Scientist: Which surface of the target does this nanobody cover?

Colleague: A patch of helix, strand and loop on a Bacillota protein with a ferrous iron transporter FeoA-like domain, mixing hydrophobic, polar and basic side chains. All the structures and binding effects here are computed rather than measured.

Scientist: The target sequence is: MRALPLNFLNVGEKGIIDTIVGGKKAAKRLIELGLNKGTQVEIVRNEGGRMIVALRGSKIAIGRGVAQKIMVNTVA

The starting nanobody, numbered sequentially rather than by an antibody scheme, is: QVQLQESGGGLVQAGGSLRLSCAASGRTSSIEAMGWFRQAPGKEREFVATVSVSDGNAVYADFVKGRFTLSRDNAKNMVYLQMNSLKPEDTAVYYCGAVERYPYGGRYRTSSYWGQGTQVTVSS

Structure prediction before any mutation:
Amino acid sequence: MRALPLNFLNVGEKGIIDTIVGGKKAAKRLIELGLNKGTQVEIVRNEGGRMIVALRGSKIAIGRGVAQKIMVNTVA
Amino acid sequence: QVQLQESGGGLVQAGGSLRLSCAASGRTSSIEAMGWFRQAPGKEREFVATVSVSDGNAVYADFVKGRFTLSRDNAKNMVYLQMNSLKPEDTAVYYCGAVERYPYGGRYRTSSYWGQGTQVTVSS
């Protein structure tokens, strides 16, 4: 099993959420946005200091500093 | 394009220490994050530690448990991994990784880059 910070994925790449590091409050907030373990995400585009991520038919903006705390397993 | 060169690997006994270095060259002004990953024989590459250029915050994989420290020298585009209390299970090829963010077609694009790797072998 490989964990890769979300900010290392390029546009068009997909990952499956594995874990969120850096504290329970940050993890709870991100899980409430749908970024829970097992969720597949795709990097749609980069915009300002954020990345736009698709999950479950929705799109959300994630700050790139927050993205480094979200670990994903890559999908080929 | 960014080129990464690792150094500092080697053979060490369990309980020992090593310091890995990674030098970035090329379009280094657009680097937003750098870090370390590792790949043991027969396994997938896994996250060890990364640092964001913008805020200097480092994050570590759970298996590190305080044994490794990542530091960065912005002026030289270098990152270091101080590895202490090494265990045989830390044996792997260690790769430096970087993410750059640059303008492209009126938006921003990111690219990730990898070094060639440096072997770390921890004997029991």

Where does it sit?

Colleague: Its framework residues Phe37, Phe47 and Trp114 lie against the target's N-terminal stretch. The binder's Ala33, Thr50 and Val99 gather around target Phe8, while its Glu32 forms a salt bridge with target Arg64. Every mutation is in the binder, and each variant is built on the incumbent, the best design so far.

Scientist: In what direction, if any, would asparagine in place of Ser111 and glycine in place of Ser112 move binding?

Colleague: Neither way; predicted binding stays put. Both CDR3 positions only graze target Asn10 before and after, and glycine gives up a faint touch on target Phe8. There seems little to lose.

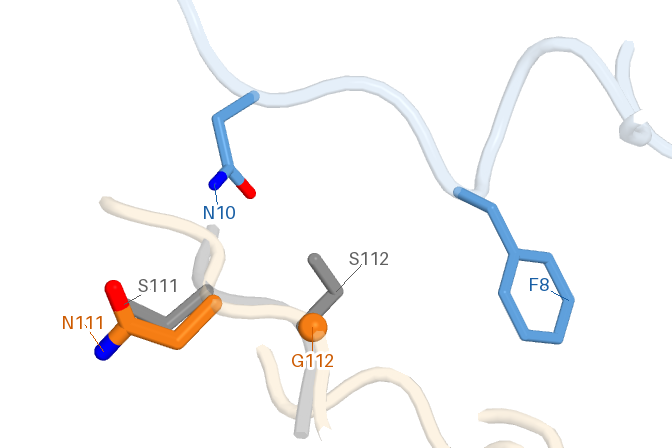
Asparagine in place of Ser111 and glycine in place of Ser112 near target Phe8 and Asn10, with old side chains gray, new ones orange and target residues blue. Dashes in these pictures mark polar contacts in a single prediction; the text counts only contacts that most of the models share.

Scientist: Does threonine in place of Arg101 gain or lose affinity?

Colleague: Neither; computed affinity is conserved. This CDR3 arginine hydrogen-bonds to the backbone of target Gly48 but lies against the similarly charged target Arg64. Threonine hardly reaches either, so losing a bond and relieving repulsion may cancel.

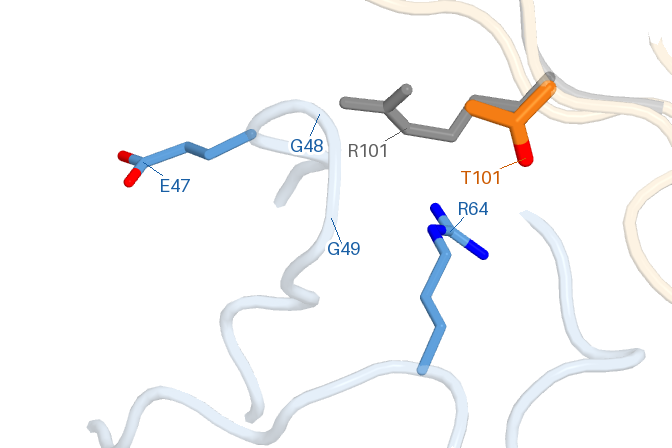
Threonine in place of Arg101, with target Gly48 and Arg64.

Scientist: Would you keep or drop glutamine in place of Gly97, leucine in place of Arg107 and tyrosine in place of Arg109?

Colleague: Drop them; predicted binding suffers badly, and no reliable bound arrangement emerges. These CDR3 positions start out only loosely associated with target Phe8, Arg45 and Asn46, respectively, so the contacts don't explain the collapse.

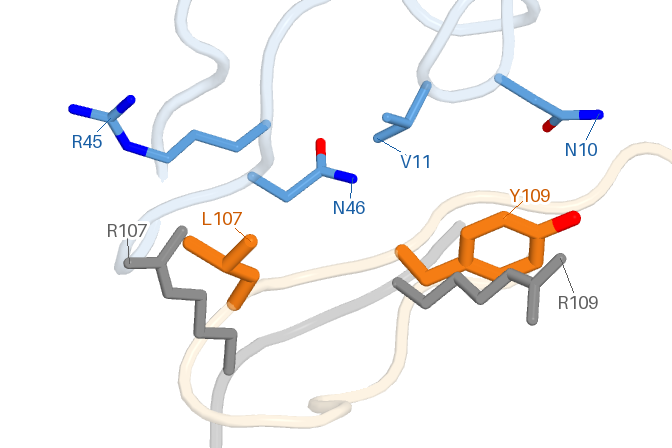
Leucine in place of Arg107 and tyrosine in place of Arg109, overlaid on the earlier pose near target Arg45 and Asn46.

Scientist: How do aspartate in place of Glu32 and asparagine in place of Ser112 stack up against the incumbent?

Colleague: Ahead in predicted binding, making a new incumbent. The shorter CDR1 acid keeps the salt bridge to target Arg64. Asn112 now rests on target Phe8 and hydrogen-bonds to its backbone, while the binder's Asp55 and Asn57 gain bonds to target Gln68. Either mutation could be responsible.

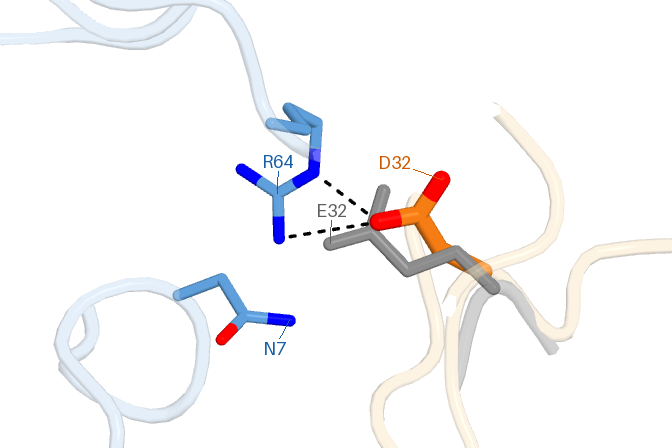
Aspartate in place of Glu32, with target Asn7 and Arg64.

Scientist: Which way would leucine in place of Ala33 move binding?

Colleague: Upward, by prediction, and it carries forward. Alanine in CDR1 scarcely reaches target Asn7 and Phe8; leucine presses against both and Gln68, probably filling spare room. Hydrogen bonding to Gln68 shifts from the binder's Ser52 and Asp55 to its Thr50.

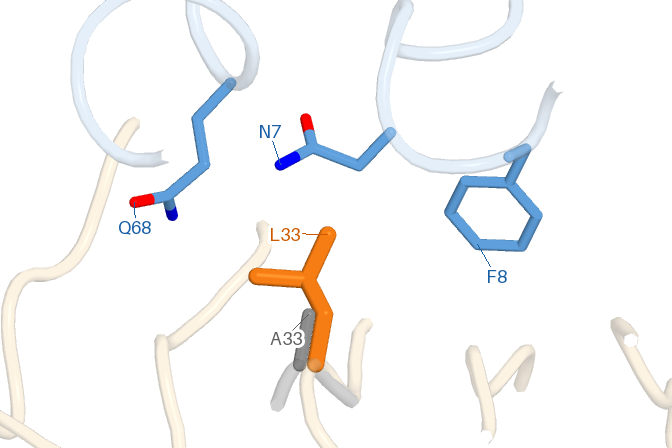
Leucine in place of Ala33, with target Asn7, Phe8 and Gln68.

Scientist: Is affinity gained or lost with alanine in place of Leu33, alanine in place of Val99 and isoleucine in place of Arg101?

Colleague: Lost, in the model. Ala99 in CDR3 still meets target Phe8, and Ile101 trades the bond to target Gly48 for contact with Asn46. Undoing leucine's helpful packing is the likeliest cost, though it isn't isolated here.

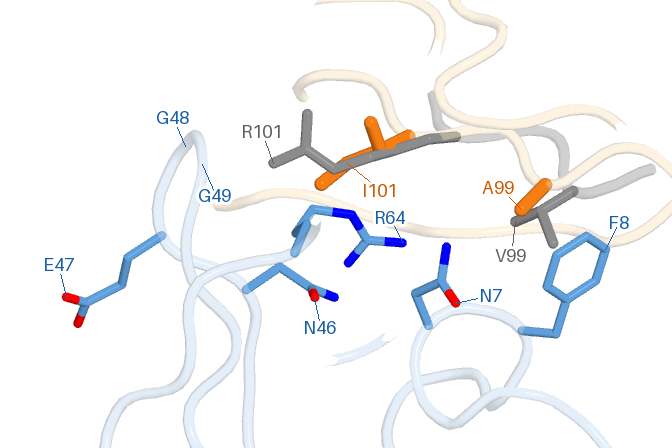
Isoleucine in place of Arg101 and alanine in place of Val99, with target Phe8, Asn46, Gly48 and Arg64.

Scientist: Keep or drop threonine in place of Ala58, alanine in place of Val59 and alanine in place of Val99?

Colleague: Keep them; predicted binding improves, and this becomes the incumbent. In CDR2, Thr58 brushes target Gln68 and Lys69, while Ala59 holds Gln68 but releases Lys69. Ala99 stays on target Phe8. The binder's Asp32 gains a hydrogen bond to target Asn7 and its Leu33 reaches target Pro5, so smaller side chains may allow closer seating.

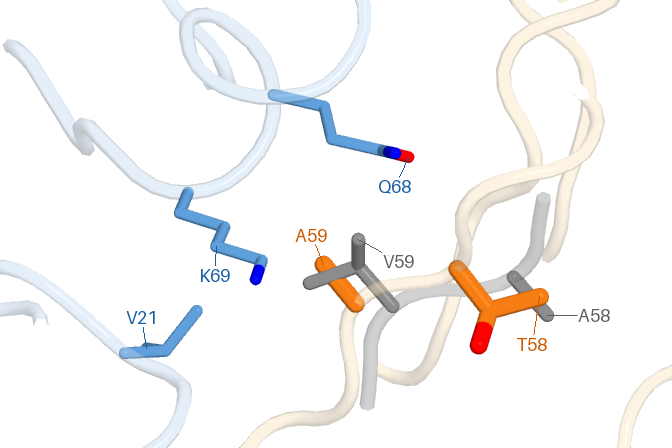
Alanine in place of Val59 and threonine in place of Ala58, with target Val21, Gln68 and Lys69.

Scientist: How does a variant with glutamate in place of Asp32, lysine in place of Ser52 and tyrosine in place of Arg107 compare?

Colleague: It is predicted to fall behind. Glu32 keeps its bonds to target Asn7 and Arg64, and Tyr107 lies against target Arg45 and Glu47. Lys52 in CDR2 meets target Gly65, bringing positive charge near Arg64, which may hurt. The binder's Leu33 also loses target Pro5.

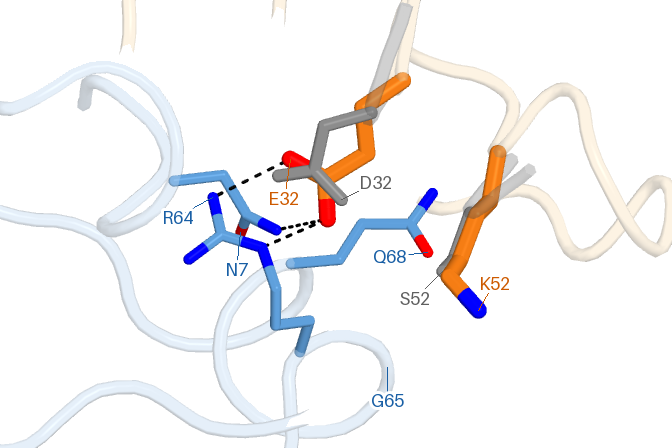
Glutamate in place of Asp32 and lysine in place of Ser52, with target Asn7, Arg64 and Gly65.

Scientist: Where would serine in place of Val51, asparagine in place of Asp55 and leucine in place of Asn112 take binding?

Colleague: Sharply downward, in the prediction. The two CDR2 positions have little target contact before or after. Leu112 still touches target Phe8, but its side chain cannot hydrogen-bond to that backbone. This may matter, as may losing Val51's support within the nanobody fold.

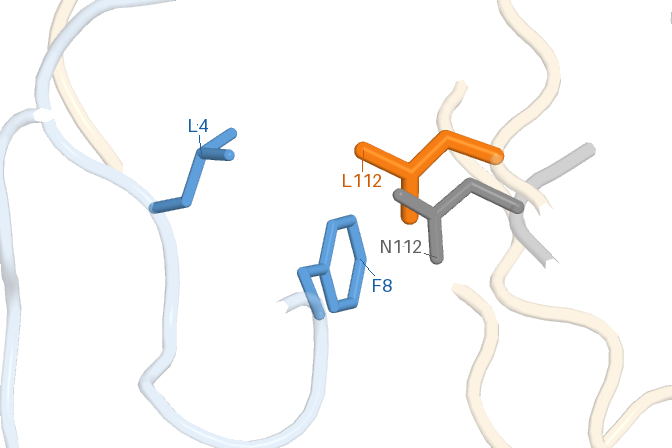
Leucine in place of Asn112, with target Leu4 and Phe8.

Scientist: Do serine in place of Asp32, glutamate in place of Ala98 and glutamine in place of Thr110 gain or lose affinity?

Colleague: They lose a great deal of predicted affinity. Ser32 gives up the bonds to target Arg64 and Asn7, and Glu98 brings a charge near the hydrophobic target Phe8. In CDR3, Gln110 bonds to target Asn7 and Asn10 but loses threonine's packing along Phe8, Leu9 and Asn10. Each could contribute.

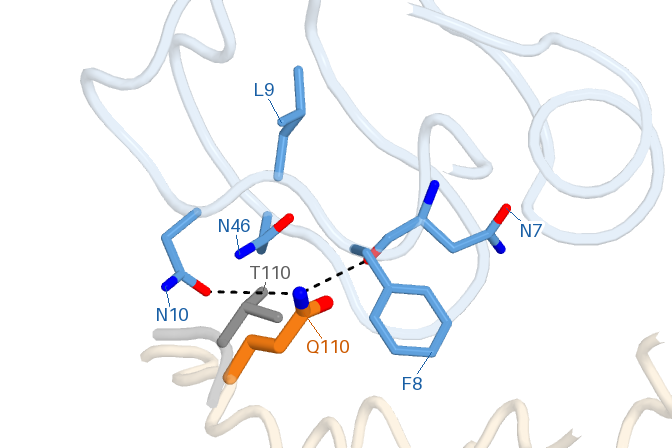
Glutamine in place of Thr110, with target Asn7, Phe8, Leu9 and Asn10.

Scientist: Would you keep glutamate in place of Asp32, valine in place of Thr58 and aspartate in place of Gly106?

Colleague: No; modelled binding suffers severely. Glu32 retains the salt bridge, Val58 skims target Gln68, and position 106 makes no lasting contact either way. The binder's Thr110 loses a bond to target Asn46, but contacts explain little here. Perhaps CDR3 needs glycine's flexibility.

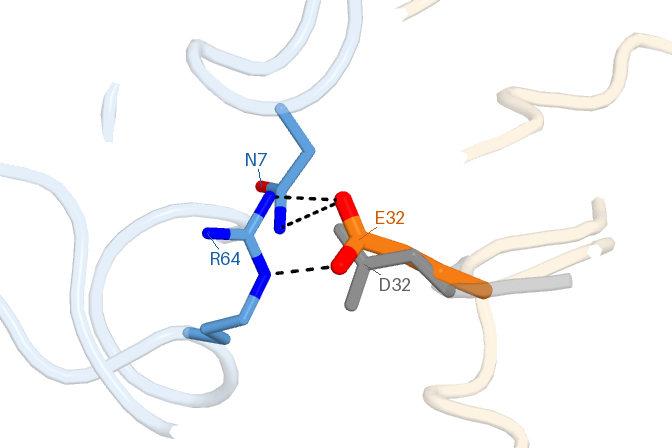
Glutamate in place of Asp32, with target Asn7 and Arg64.

Scientist: How do serine in place of Leu33, tyrosine in place of Ser52 and alanine in place of Asn57 stack up?

Colleague: Ahead in computed binding, so all three carry forward. Ser33 surrenders leucine's packing, and Ala57 loses a backbone bond to target Gln68. But where Ser52 hardly made contact, tyrosine lies against target Asn7, Arg64 and Gln68 and hydrogen-bonds to Arg64's backbone. The ring plausibly takes over part of leucine's role. The binder's Glu44 also gains a salt bridge with target Arg2, and its Asp62 a bond to target Gly22's backbone.

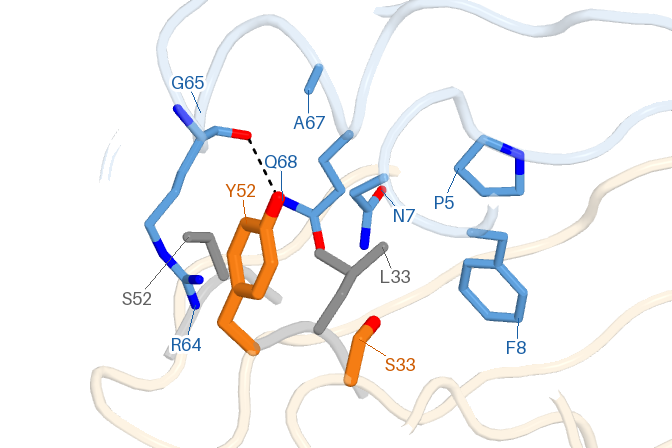
Tyrosine in place of Ser52 and serine in place of Leu33, with target Asn7, Phe8, Arg64 and Gln68.

Scientist: In what direction would phenylalanine in place of Arg107, histidine in place of Tyr108 and leucine in place of Arg109 move binding?

Colleague: Downward, as modelled. Phe107 leaves target Arg45, and Leu109 keeps target Val11 but loses Asn10. His108 loses tyrosine's backbone pairing with target Asn46 and its packing from Asn46 to Gly48. This stretch of CDR3 appears to peel away.

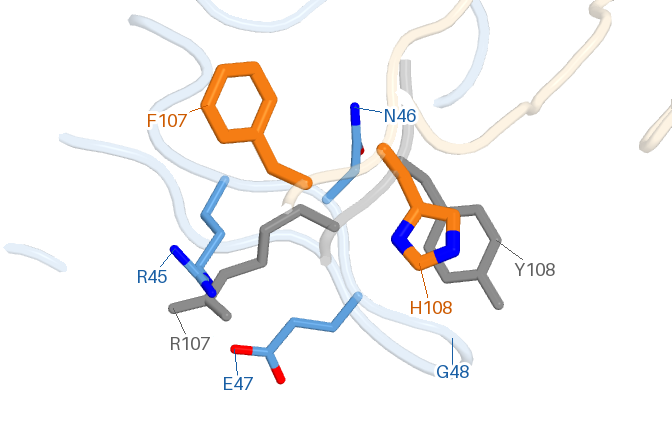
Histidine in place of Tyr108 and phenylalanine in place of Arg107, with target Arg45 through Gly48.

Scientist: Is affinity gained or lost with glycine in place of Ser54 and valine in place of Thr110?

Colleague: Neither, by prediction, so the incumbent stays. Position 54 in CDR2 loses only a faint touch on target Arg64. Valine, shaped like threonine, keeps the packing on target Phe8 and Asn10 and the backbone bond to Asn10, suggesting the hydroxyl is dispensable. The binder's Tyr52 shifts toward target Gly65, losing its bond to Arg64.

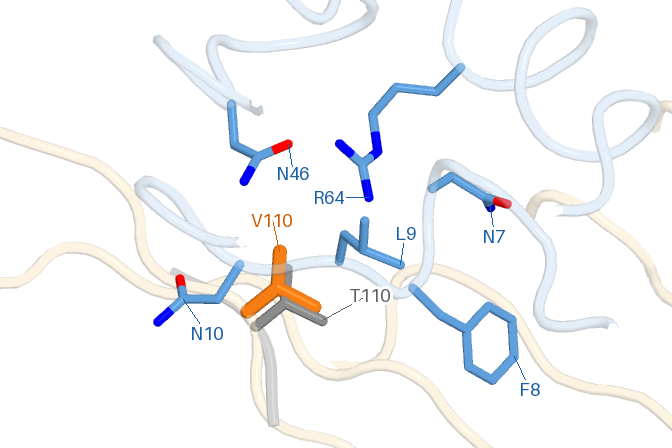
Valine in place of Thr110, with target Phe8, Leu9, Asn10 and Asn46.

Scientist: Keep or drop valine in place of Asp32?

Colleague: Drop it; predicted binding suffers greatly, with no trustworthy complex. Valine cannot form the salt bridge with target Arg64. As the only mutation, it is the clearest sign that this position needs an acid.

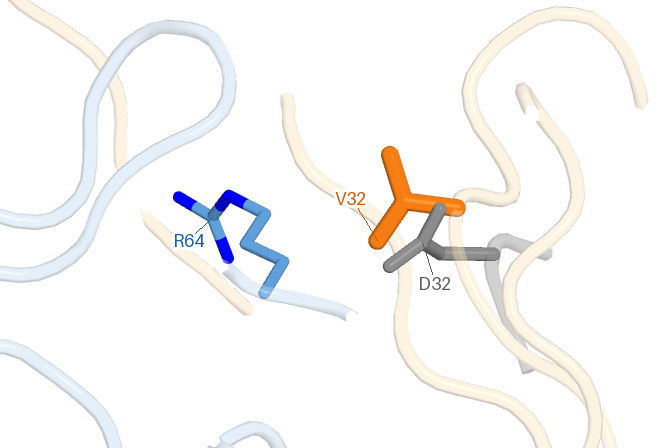
Valine in place of Asp32, with target Arg64.

Scientist: Where do glutamate in place of Asp32, lysine in place of Arg109 and alanine in place of Thr110 stand against the incumbent?

Colleague: Far behind in predicted binding. The salt bridge survives, but Lys109 leaves target Asn10 and Val11, and Ala110 loses both the packing on target Phe8 and the backbone bond to Asn10. That loosened CDR3 is a plausible cause, though glutamate may share the blame.

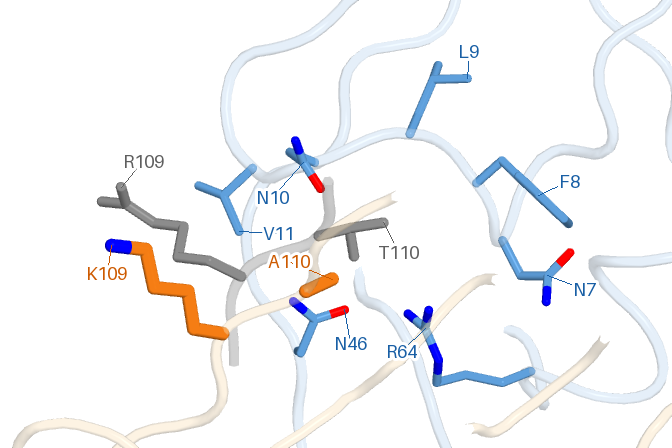
Alanine in place of Thr110 and lysine in place of Arg109, with target Phe8, Asn10 and Val11.

Scientist: Which way would valine in place of Thr58, threonine in place of Arg101 and arginine in place of Tyr108 move binding?

Colleague: Predicted binding stays about where it is, and so does the incumbent. Position 58 remains marginal, and Thr101 lets go of target Gly48 while removing a charge near Arg64. Arg108 loses the backbone pairing but still covers target Asn46, Glu47 and Gly48, so coverage may matter more than an aromatic ring.

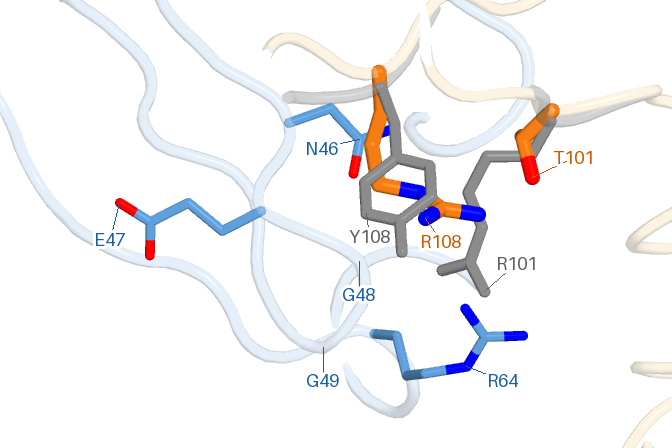
Arginine in place of Tyr108 and threonine in place of Arg101, with target Asn46, Glu47, Gly48 and Arg64.

Scientist: Do aspartate in place of Tyr52, tryptophan in place of Ser54 and alanine in place of Arg107 gain or lose affinity?

Colleague: They lose heavily in the prediction. Asp52 abandons the ring's contacts and only grazes target Gln68, Trp54 finds no stable partner, and Ala107 hardly reaches target Arg45. Lost packing at position 52 is a likely contributor.

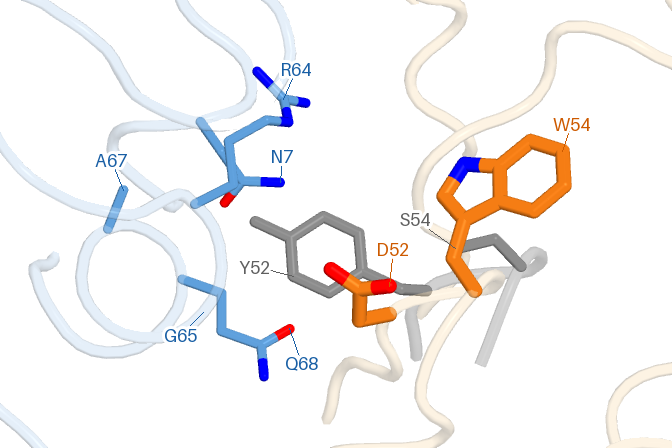
Aspartate in place of Tyr52 and tryptophan in place of Ser54, with target Asn7, Arg64 and Gln68.

Scientist: Would you keep phenylalanine in place of Tyr52?

Colleague: No; predicted binding suffers. The ring still meets target Asn7, Arg64 and Gln68, but without the hydroxyl the bond to Arg64's backbone disappears. The hydroxyl evidently helps, though perhaps not through that bond alone, since the variant with Val110 loses it without a net cost.

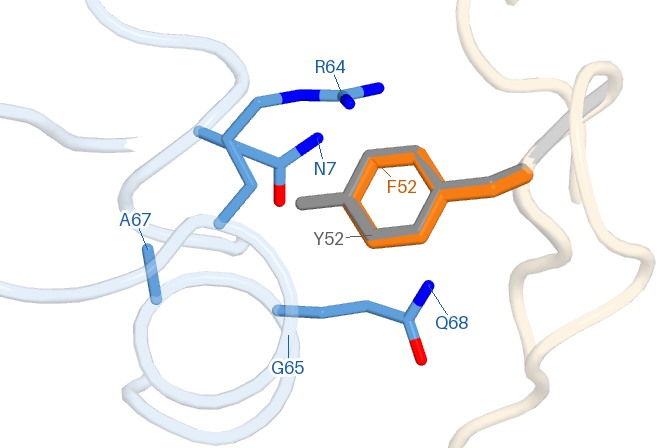
Phenylalanine in place of Tyr52, with target Asn7, Arg64 and Gln68.

Scientist: Which design is best overall?

Colleague: The incumbent carrying Asp32, Ser33, Tyr52, Ala57, Thr58, Ala59, Ala99 and Asn112. It has a confidently modelled interface and is predicted to bind far better than the start. Its sequence is: QVQLQESGGGLVQAGGSLRLSCAASGRTSSIDSMGWFRQAPGKEREFVATVYVSDGATAYADFVKGRFTLSRDNAKNMVYLQMNSLKPEDTAVYYCGAAERYPYGGRYRTSNYWGQGTQVTVSS

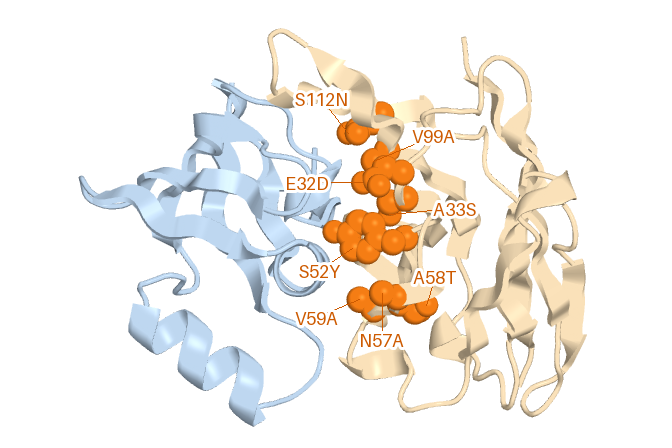
The final complex, with the target pale blue, the binder pale orange and side chains that differ from the start as orange spheres.

Scientist: What does this target want from a binder?

Colleague: The predictions favor an acid at binder position 32 facing target Arg64, probably aspartate, although glutamate is never compared alone. They favor filling the space by target Asn7 and Gln68, with leucine at 33 or, better in its accompanying set of mutations, tyrosine at 52.

Target Phe8 is the hydrophobic centre, surrounded by the binder's Phe37, Thr50, Ala99 and Trp114, with Asn112 bonding to its backbone. Along CDR3, the predictions favor a compact, branched threonine or valine at 110, arginine at 109 against target Asn10 and Val11, and a long side chain at 108 covering target Asn46 to Gly48. Position 101 tolerates threonine.

They argue against removing the acid at 32 or the hydroxyl at 52. Less certainly, because these come with other mutations, they disfavor a charge at 52 or 98, leucine at 112, replacing Gly97 or Gly106, and changes that pull CDR3 off the target.